# A minibinder against a Rap1a immunity protein domain

The target was a Rap1a immunity protein domain-containing protein from a Betaproteobacteria bacterium: MRMVATAVLVLALLPSAPAARSEQARLDKAVDLLQQQSQTGKGEFIAFINAAGSAYSWVNAELGIKDAGQRLFCPPPGKSLTSRDYAHIAVAEYRKSKQAYAQRVEYPLDVLSLALLRGLQDTFPCK

The starting design was a 93-residue minibinder: GVKALEDRWAKVAAKKMGKLNKAKETQKRKKLAKEIIADGDYFVKEALKMKKATKSKKDKNLLTAHVDKISIVPGNMKNVVDDAEVALKEAAQ

Backbone model:
Amino acid sequence: MRMVATAVLVLALLPSAPAARSEQARLDKAVDLLQQQSQTGKGEFIAFINAAGSAYSWVNAELGIKDAGQRLFCPPPGKSLTSRDYAHIAVAEYRKSKQAYAQRVEYPLDVLSLALLRGLQDTFPCK
Amino acid sequence: GVKALEDRWAKVAAKKMGKLNKAKETQKRKKLAKEIIADGDYFVKEALKMKKATKSKKDKNLLTAHVDKISIVPGNMKNVVDDAEVALKEAAQ
Repeated sequence: MRMVATAVLVLALLPSAPAARSEQARLDKAVDLLQQQSQTGKGEFIAFINAAGSAYSWVNAELGIKDAGQRLFCPPPGKSLTSRDYAHIAVAEYRKSKQAYAQRVEYPLDVLSLALLRGLQDTFPCK
Repeated sequence: GVKALEDRWAKVAAKKMGKLNKAKETQKRKKLAKEIIADGDYFVKEALKMKKATKSKKDKNLLTAHVDKISIVPGNMKNVVDDAEVALKEAAQ
């Protein structure tokens, strides 16, 4: 009577999906690095997010000159945003909506800049 | 009016930013950054007073934009203060 126990080996043979995991890992790593750098104020990601945040804030102010309804986000009057504020907003937006970013063909800095913009609009909605 | 206030802020900010850009000592950099923050807060308050006083929608929009633009500078100066505080902690170890 033949008894062959091969069922255990079949379960162990499922291939991993390294390309999809490597893309997600690269995005997740960029977000983790931004969060780490926000604590020290040093590094390429915190410098980038502060530059992007400042650029969005200048564009937002210029859009509002002719028509307040053209502003992209509406912080309280006189609210000053730091690099840490921009980083927190971008990180929170990415993590809240991670799937929206994982299926796009994007570089990590493109994802961070988009997450910052969406995060600013959610944090400071215009009425 | 609005342009005069905007020009005063720009002149004050440019002078102190110039001093900050030349300053090398961490304590001096922190002090200058705090002064620029205080100046920015003053000009925001003055712009908001002017915004309440005017009935011109055009001037209200200009003053809103002016407040937003001023506020970018104190945000960057708070970054300078935070960096200085980290550096001072590391030097004390």

The site combined a helical stretch of the target, from Asn50 to Ile65, with a loop carrying Arg71 and Pro77 to Thr82, which led into Ser83 and Arg84. The binder lay against it mainly through helix 3.

None of these binders was made or assayed, so all structures and binding effects are predictions. Each round mutated the baseline, meaning the best design up to that point, and every mutation was in the binder.

## The middle of helix 3

Round 1 changed Asn76 to Gln. The asparagine had hydrogen-bonded to the target's Asn50. The mutation greatly increased the binder's predicted affinity and joined the baseline. Gln76 kept that bond and also reached the target's Ser54. Glutamine carries the same amide on a chain one methylene longer, and that extra reach probably suited this polar patch.

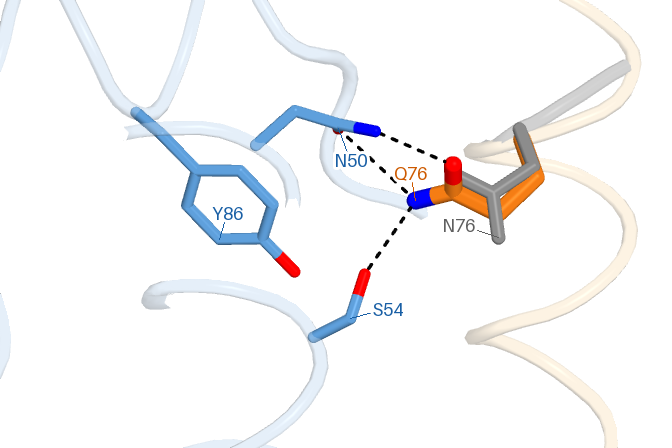
Asn76 to Gln, with the old side chain in gray, the new one in orange, and the target's Asn50, Ser54 and Tyr86 in blue. These views use one predicted model apiece and draw its polar contacts as dashes; the text counts only contacts that most of the models share.

Round 2 changed Ile72 to Leu, where the isoleucine had rested against the target's Ser57 and Trp58. This left a weaker predicted binder, so Ile72 stayed. Leucine kept those partners and added the target's Ser54, so the contacts did not explain the loss. The beta-branched shape of isoleucine may simply have fitted better.

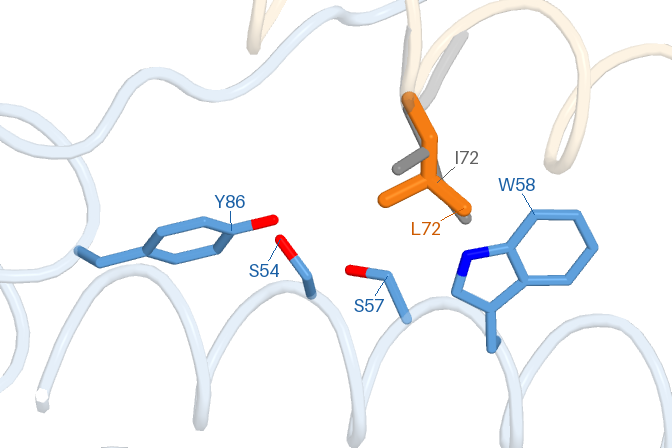
Ile72 to Leu beside the target's Ser54, Ser57 and Trp58.

Round 3 changed Asp68 to His. The aspartate had touched the target's Ala61 and formed a salt bridge with its Arg71. Relative to the baseline, the mutation weakened the modelled association and was dropped. His68 lay against the target's Pro75 instead, while the binder's Leu48 and Asn61 lost their respective contacts with the target's Pro77 and Lys66 backbone. Removing the negative charge opposite the arginine was a likely cause.

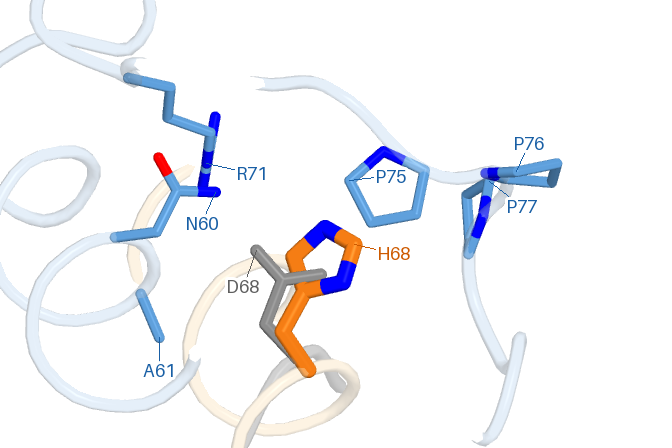
Asp68 to His among the target's Ala61, Arg71, Pro75 and Pro77.

## Along the target's loop, from Arg71 toward Arg84

Round 4 combined Ser71 to Ala, Pro74 to Lys and Asp82 to Gln. Ser71 had touched the target's Gly78 and made a backbone hydrogen bond to its Ser80. Pro74 had only grazed that serine, and Asp82 had no steady partner. Together the mutations increased predicted affinity, and all three were carried forward.

Ala71 now sat against the target's Gly78 and Ser80, Lys74 against its Ser80, and Gln82 against its Arg84. The binder's Lys78 gained a hydrogen bond to the target's Ser80, and the binder's Asn61 moved its bond from the backbone of the target's Lys66 to that of Ile65. Removing a proline from within a helix plausibly helped, but no mutation was isolated.

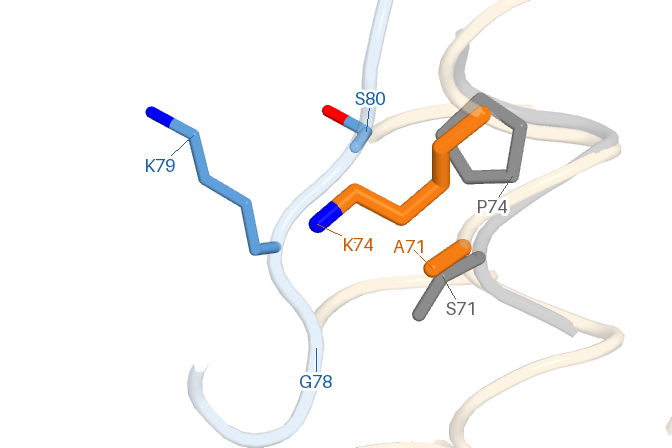
Ser71 to Ala and Pro74 to Lys beside the target's Gly78, Lys79 and Ser80.

Round 5 changed Asp68 to Leu, at the salt bridge with the target's Arg71. The result was a far weaker predicted binder, which was discarded. It could not be placed on the target with confidence, so there were no new contacts to read. Leucine resembles aspartate in shape but has no charge, which again suggested that the arginine needed an acidic partner.

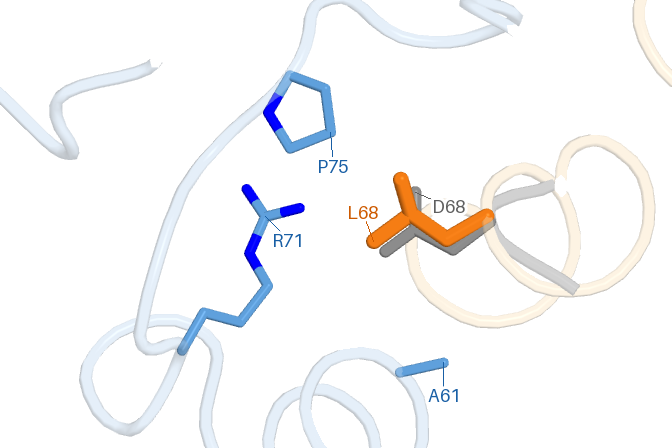
Asp68 to Leu with the target's Ala61, Arg71 and Pro75.

Round 6 combined Ala71 to Ser, Gln82 to Glu and Ala87 to Glu. Ala71 had contacted the target's Gly78 and Ser80, Gln82 its Arg84, and Ala87 nothing consistently. The modelled association was essentially unaltered, and the baseline stood. Ser71 hydrogen-bonded to the target's Gly78 backbone, Glu82 formed a salt bridge with its Arg84, and Glu87 remained free. The new polar contacts may have done little more than replace interactions with water.

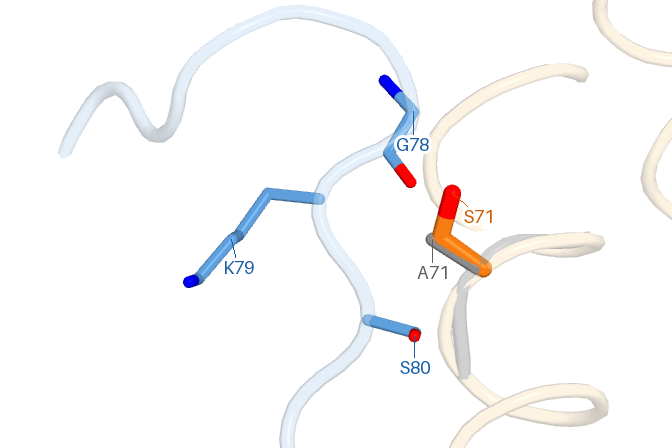
Ala71 to Ser next to the target's Gly78, Lys79 and Ser80.

Round 7 combined Asp68 to Glu, Lys74 to Tyr and Val86 to Ala. Asp68 had paired with the target's Arg71, Lys74 had lain on its Ser80, and Val86 had brushed its Thr40 and Arg84. The set sharply decreased predicted affinity and was rejected. No reliable bound arrangement emerged, and this round alone could not show which mutation was responsible.

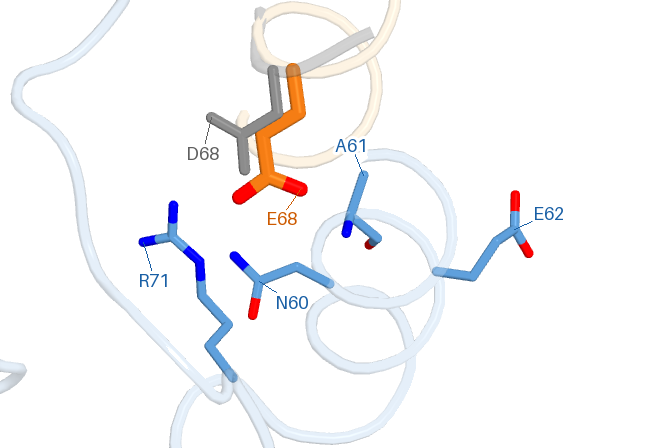
Asp68 to Glu, overlaid on the baseline's pose, with the target's Asn60, Ala61, Glu62 and Arg71.

Round 8 changed only Asp68 to Glu, opposite the target's Arg71. This left a binder predicted to be about equally good, and Asp68 stayed. Glu68 preserved the salt bridge, and both it and the binder's Ala65 touched the target's Ala61. Charge apparently mattered more than length here, so the loss in round 7 probably came from Tyr74, Ala86 or the combination of mutations.

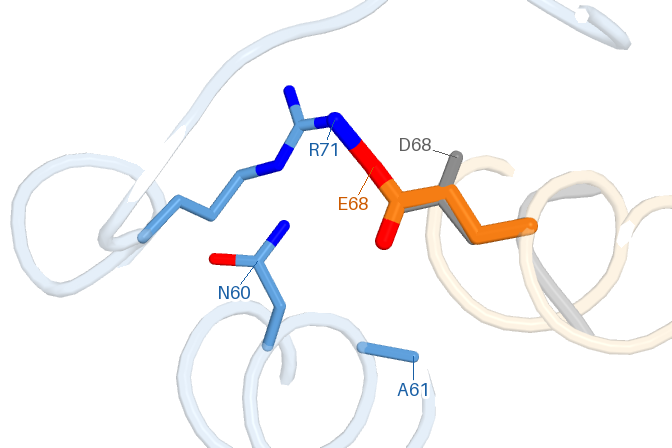
Asp68 to Glu near the target's Asn60, Ala61 and Arg71.

Round 9 changed Ala71 to Asn, where alanine had sat on the target's Gly78 and Ser80. The computed association hardly differed from the baseline's, and alanine was retained. Asn71 hydrogen-bonded to the target's backbone at Pro77 and Lys79, while the binder's Asn61 lost its bond to the target's Ile65. Gains and losses may have cancelled.

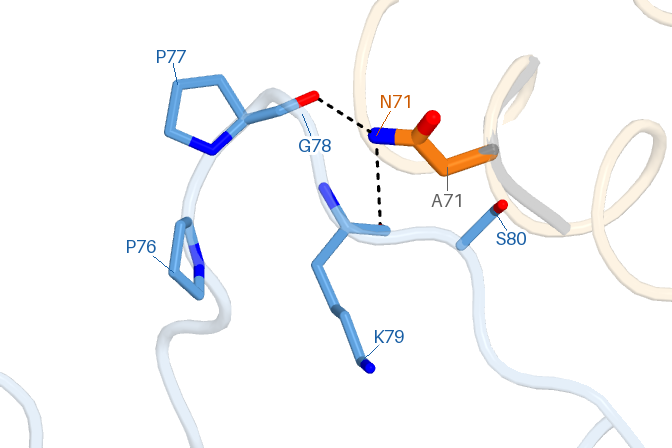
Ala71 to Asn along the target's loop from Pro76 to Ser80.

Round 10 changed Gln82 to Tyr. The glutamine had leaned on the target's Arg84. Predicted affinity did not appreciably change, so the mutation was not kept. Tyr82 held that contact and added a hydrogen bond to the target's Gln39 backbone, suggesting a position with room for a ring but little need of one.

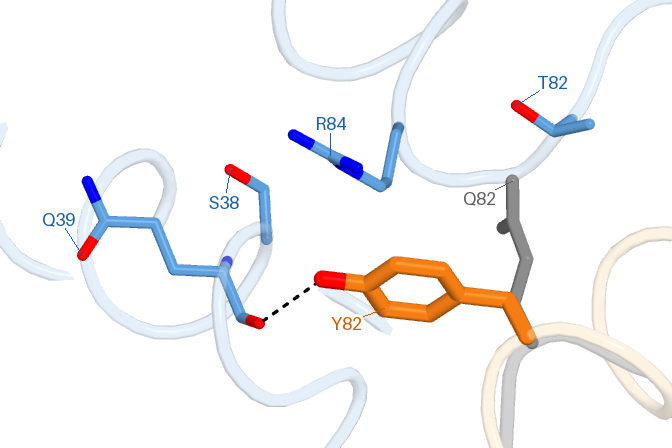
Gln82 to Tyr with the target's Gln39, Thr82 and Arg84.

Round 11 combined Lys15 to Ile, Ala71 to Gly and Gln82 to Glu. Lys15, in helix 1, had no steady target contact, whereas Ala71 had met the target's Gly78 and Ser80, and Gln82 its Arg84. The variant was predicted to bind about as well, and the baseline stood. Ile15 found no partner, and Gly71 and Glu82 only skimmed the target. New contacts from the binder's Val44 and Lys78 to the target's Gly78 and Ser80, respectively, perhaps compensated.

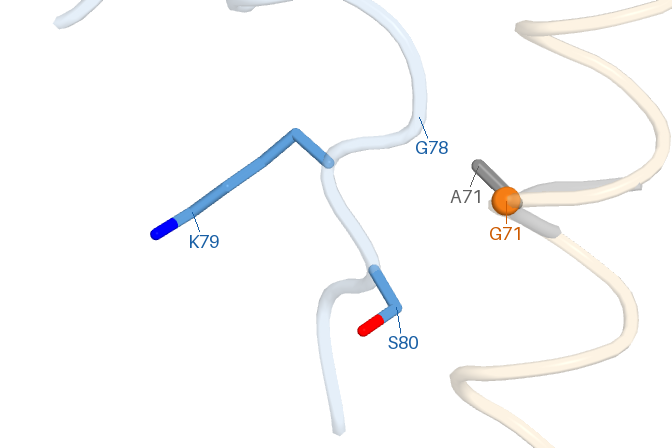
Ala71 to Gly opposite the target's Gly78, Lys79 and Ser80.

## Around the target's Thr40, Asn50 and Ser83

Round 12 changed Val86 to Ile. Valine had made only glancing contact with the target's Thr40 and Arg84. The mutation did not noticeably alter the modelled association and was left out. Ile86 settled against the target's Thr40, a contact probably too peripheral to matter.

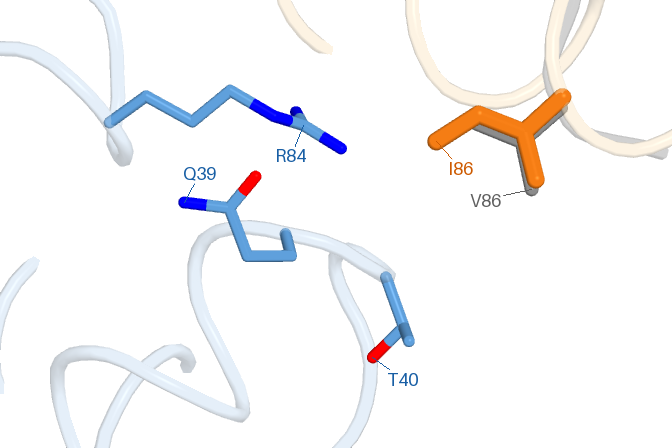
Val86 to Ile near the target's Gln39, Thr40 and Arg84.

Round 13 combined Leu48 to Ile, Asn79 to His and Gln82 to Tyr. Leu48, in helix 2, had touched the target's Pro77, and Gln82 its Arg84. Asn79 had nestled against the target's Thr82 and Ser83, hydrogen-bonding to its Asn50 and to the side chain and backbone of its Ser83. The mutations greatly decreased predicted affinity and were dropped.

Ile48 lost steady contact, His79 kept only a bond to the target's Ser83, and Tyr82 bonded to its Gln39 backbone. Since Tyr82 alone had been neutral, suspicion fell on Ile48, His79 or both.

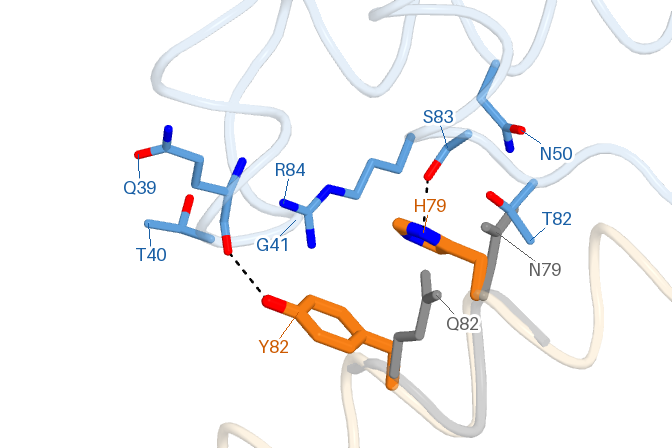
Asn79 to His and Gln82 to Tyr with the target's Gln39, Asn50, Thr82, Ser83 and Arg84.

Round 14 combined Lys74 to Gln, Gln76 to Phe and Gln82 to Glu. Lys74 had contacted the target's Ser80, Gln76 its Asn50 and Ser54, and Gln82 its Arg84. This left a weaker predicted binder, which was set aside. Gln74 scarcely reached the loop, Phe76 rested on the target's Ser54 without hydrogen bonds, and Glu82 paired with its Arg84. Glu82 had been tolerated before, so the ring in a polar patch or the loss of Lys74 seemed likelier causes.

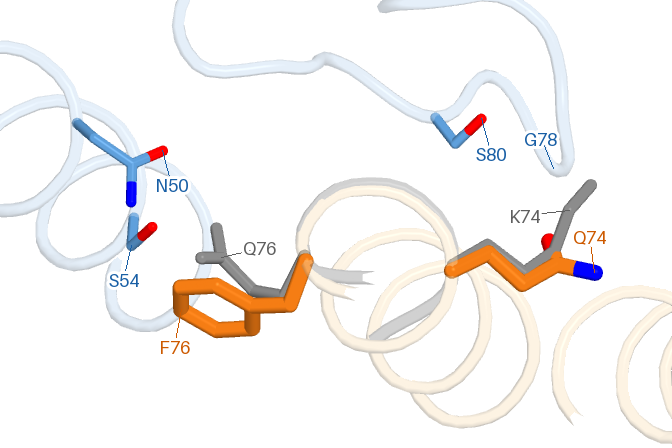
Gln76 to Phe and Lys74 to Gln with the target's Asn50, Ser54, Gly78 and Ser80.

Round 15 combined Ala71 to Gly, Gln76 to Glu and Asn79 to Asp. Ala71 had touched the target's Gly78 and Ser80, Gln76 its Asn50 and Ser54, and Asn79 its Asn50, Thr82 and Ser83. The predicted association was about level with the baseline, which stayed.

Gly71 and Glu76 made only faint contact. Asp79 lost the target's Asn50 but kept the packing on its Thr82 and Ser83 and the bonds to that serine, which may have sufficed. The contacts did not explain why losing the Gln76 bonds cost so little, so those bonds were probably not the whole story in round 1.

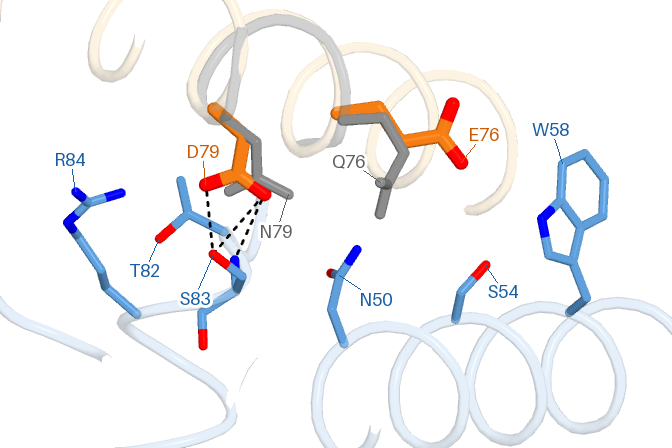
Asn79 to Asp and Gln76 to Glu with the target's Asn50, Ser54, Trp58, Thr82 and Ser83.

Round 16 combined Ala71 to Gly, Lys74 to Ser and Asn79 to Leu. Ala71 and Lys74 had shared the target's Ser80, and Asn79 had bonded to its Asn50 and Ser83. Predicted affinity fell steeply, and the set was rejected. Gly71 and Ser74 hardly met the loop, and Leu79 touched the target's Ser83 with no hydrogen bonds, although the binder's Asp83 gained a salt bridge to the target's Lys42. As Gly71 had been tolerated twice, the likelier causes were the lost polar group at 79 and the shorter side chain at 74.

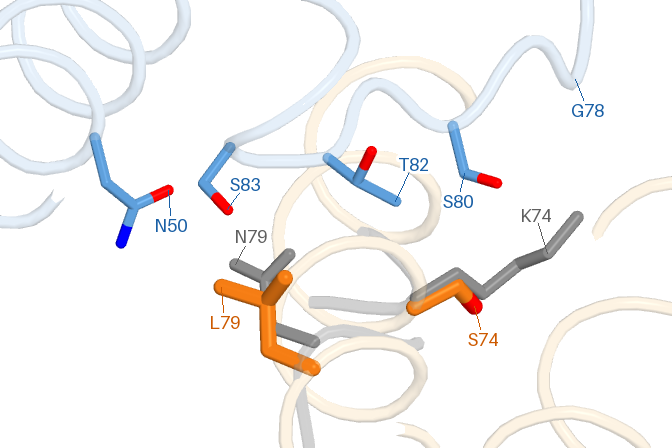
Asn79 to Leu and Lys74 to Ser with the target's Asn50, Ser80, Thr82 and Ser83.

## The flanks, by the target's Ile65 and Thr40

Round 17 combined Asn61 to Ile, Thr64 to Ser and Gln76 to Gly. Asn61 had touched the target's Ile65 and bonded to its backbone, Thr64 had grazed the target's Arg71, and Gln76 had bonded to its Asn50 and Ser54. The mutations weakened the modelled association and were not kept. Ile61 retained only the packing, Ser64 and Gly76 had no steady partners, and the binder's Leu48 and Val67 came off the target's Pro77. Lost hydrogen bonds and a helix-loosening glycine could each have contributed.

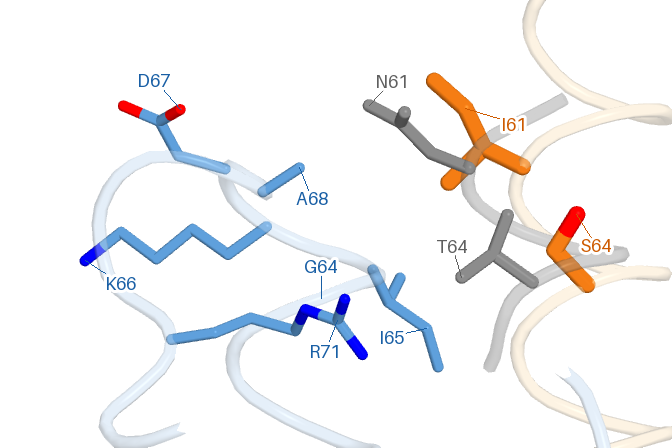
Asn61 to Ile and Thr64 to Ser near the target's Ile65, Lys66 and Arg71.

Round 18 changed Val86 to Glu, where valine had lightly touched the target's Thr40 and Arg84. This left a binder expected to be about as strong, and Val86 remained. Glu86 merely brushed the same area, and predicted binding was presumably indifferent because no salt bridge formed with the arginine.

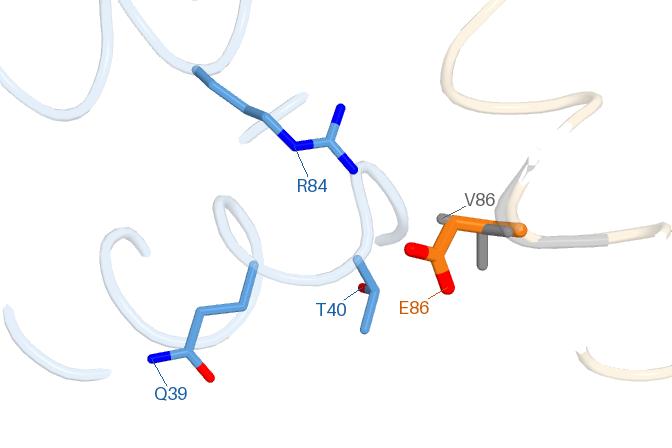
Val86 to Glu beside the target's Gln39, Thr40 and Arg84.

Round 19 combined Ala65 to Met, Gln82 to Asp and Glu90 to Ala. Ala65 had sat against the target's Ile65, Gln82 against its Arg84, and Glu90 had formed a salt bridge with its Lys42. The set greatly weakened the predicted association and was discarded. Met65 spread over the target's Ala61, Glu62 and Ile65, Asp82 paired with its Arg84, and Ala90 lost contact. The binder's Asn61 and Lys78 also lost their hydrogen bonds. Crowding at 65 or the missing charge at 90 could have been responsible, but the mutations were not separated.

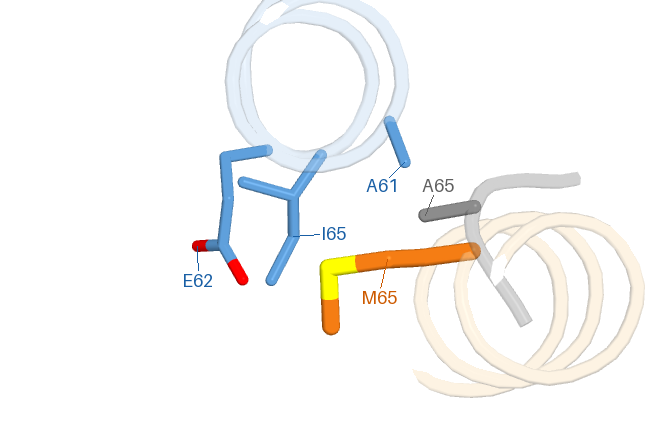
Ala65 to Met with the target's Ala61, Glu62 and Ile65.

## What this target wanted

The best design came from round 4 and was predicted to bind far better than the start. It carried Ser71 to Ala, Pro74 to Lys, Asn76 to Gln and Asp82 to Gln: GVKALEDRWAKVAAKKMGKLNKAKETQKRKKLAKEIIADGDYFVKEALKMKKATKSKKDKNLLTAHVDKIAIVKGQMKNVVQDAEVALKEAAQ

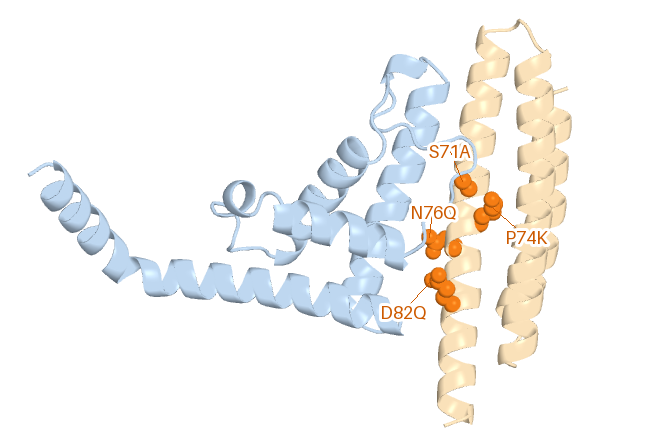
The final complex, with the target in pale blue, the binder in pale orange and the side chains that differ from the start as orange spheres.

From single mutations, the predictions favored an acid, Asp or Glu, at binder position 68 facing the target's Arg71, Ile over Leu at 72 against its Trp58, and Gln over Asn at 76 by its Asn50 and Ser54.

Less directly, the combined mutations favored Asn or Asp at binder position 79 for the target's Ser83, and Lys at 74 for its Ser80. They also supported keeping the binder's Leu48, Asn61, small Ala65 and acidic Glu90. Binder positions 71, 82 and 86 accepted varied side chains, and further contacts there brought no predicted gain over the round 4 design.

The clearest thing to avoid was an uncharged residue at binder position 68. With less certainty, the predictions also disfavored His or Leu at 79, and Phe or Gly at 76.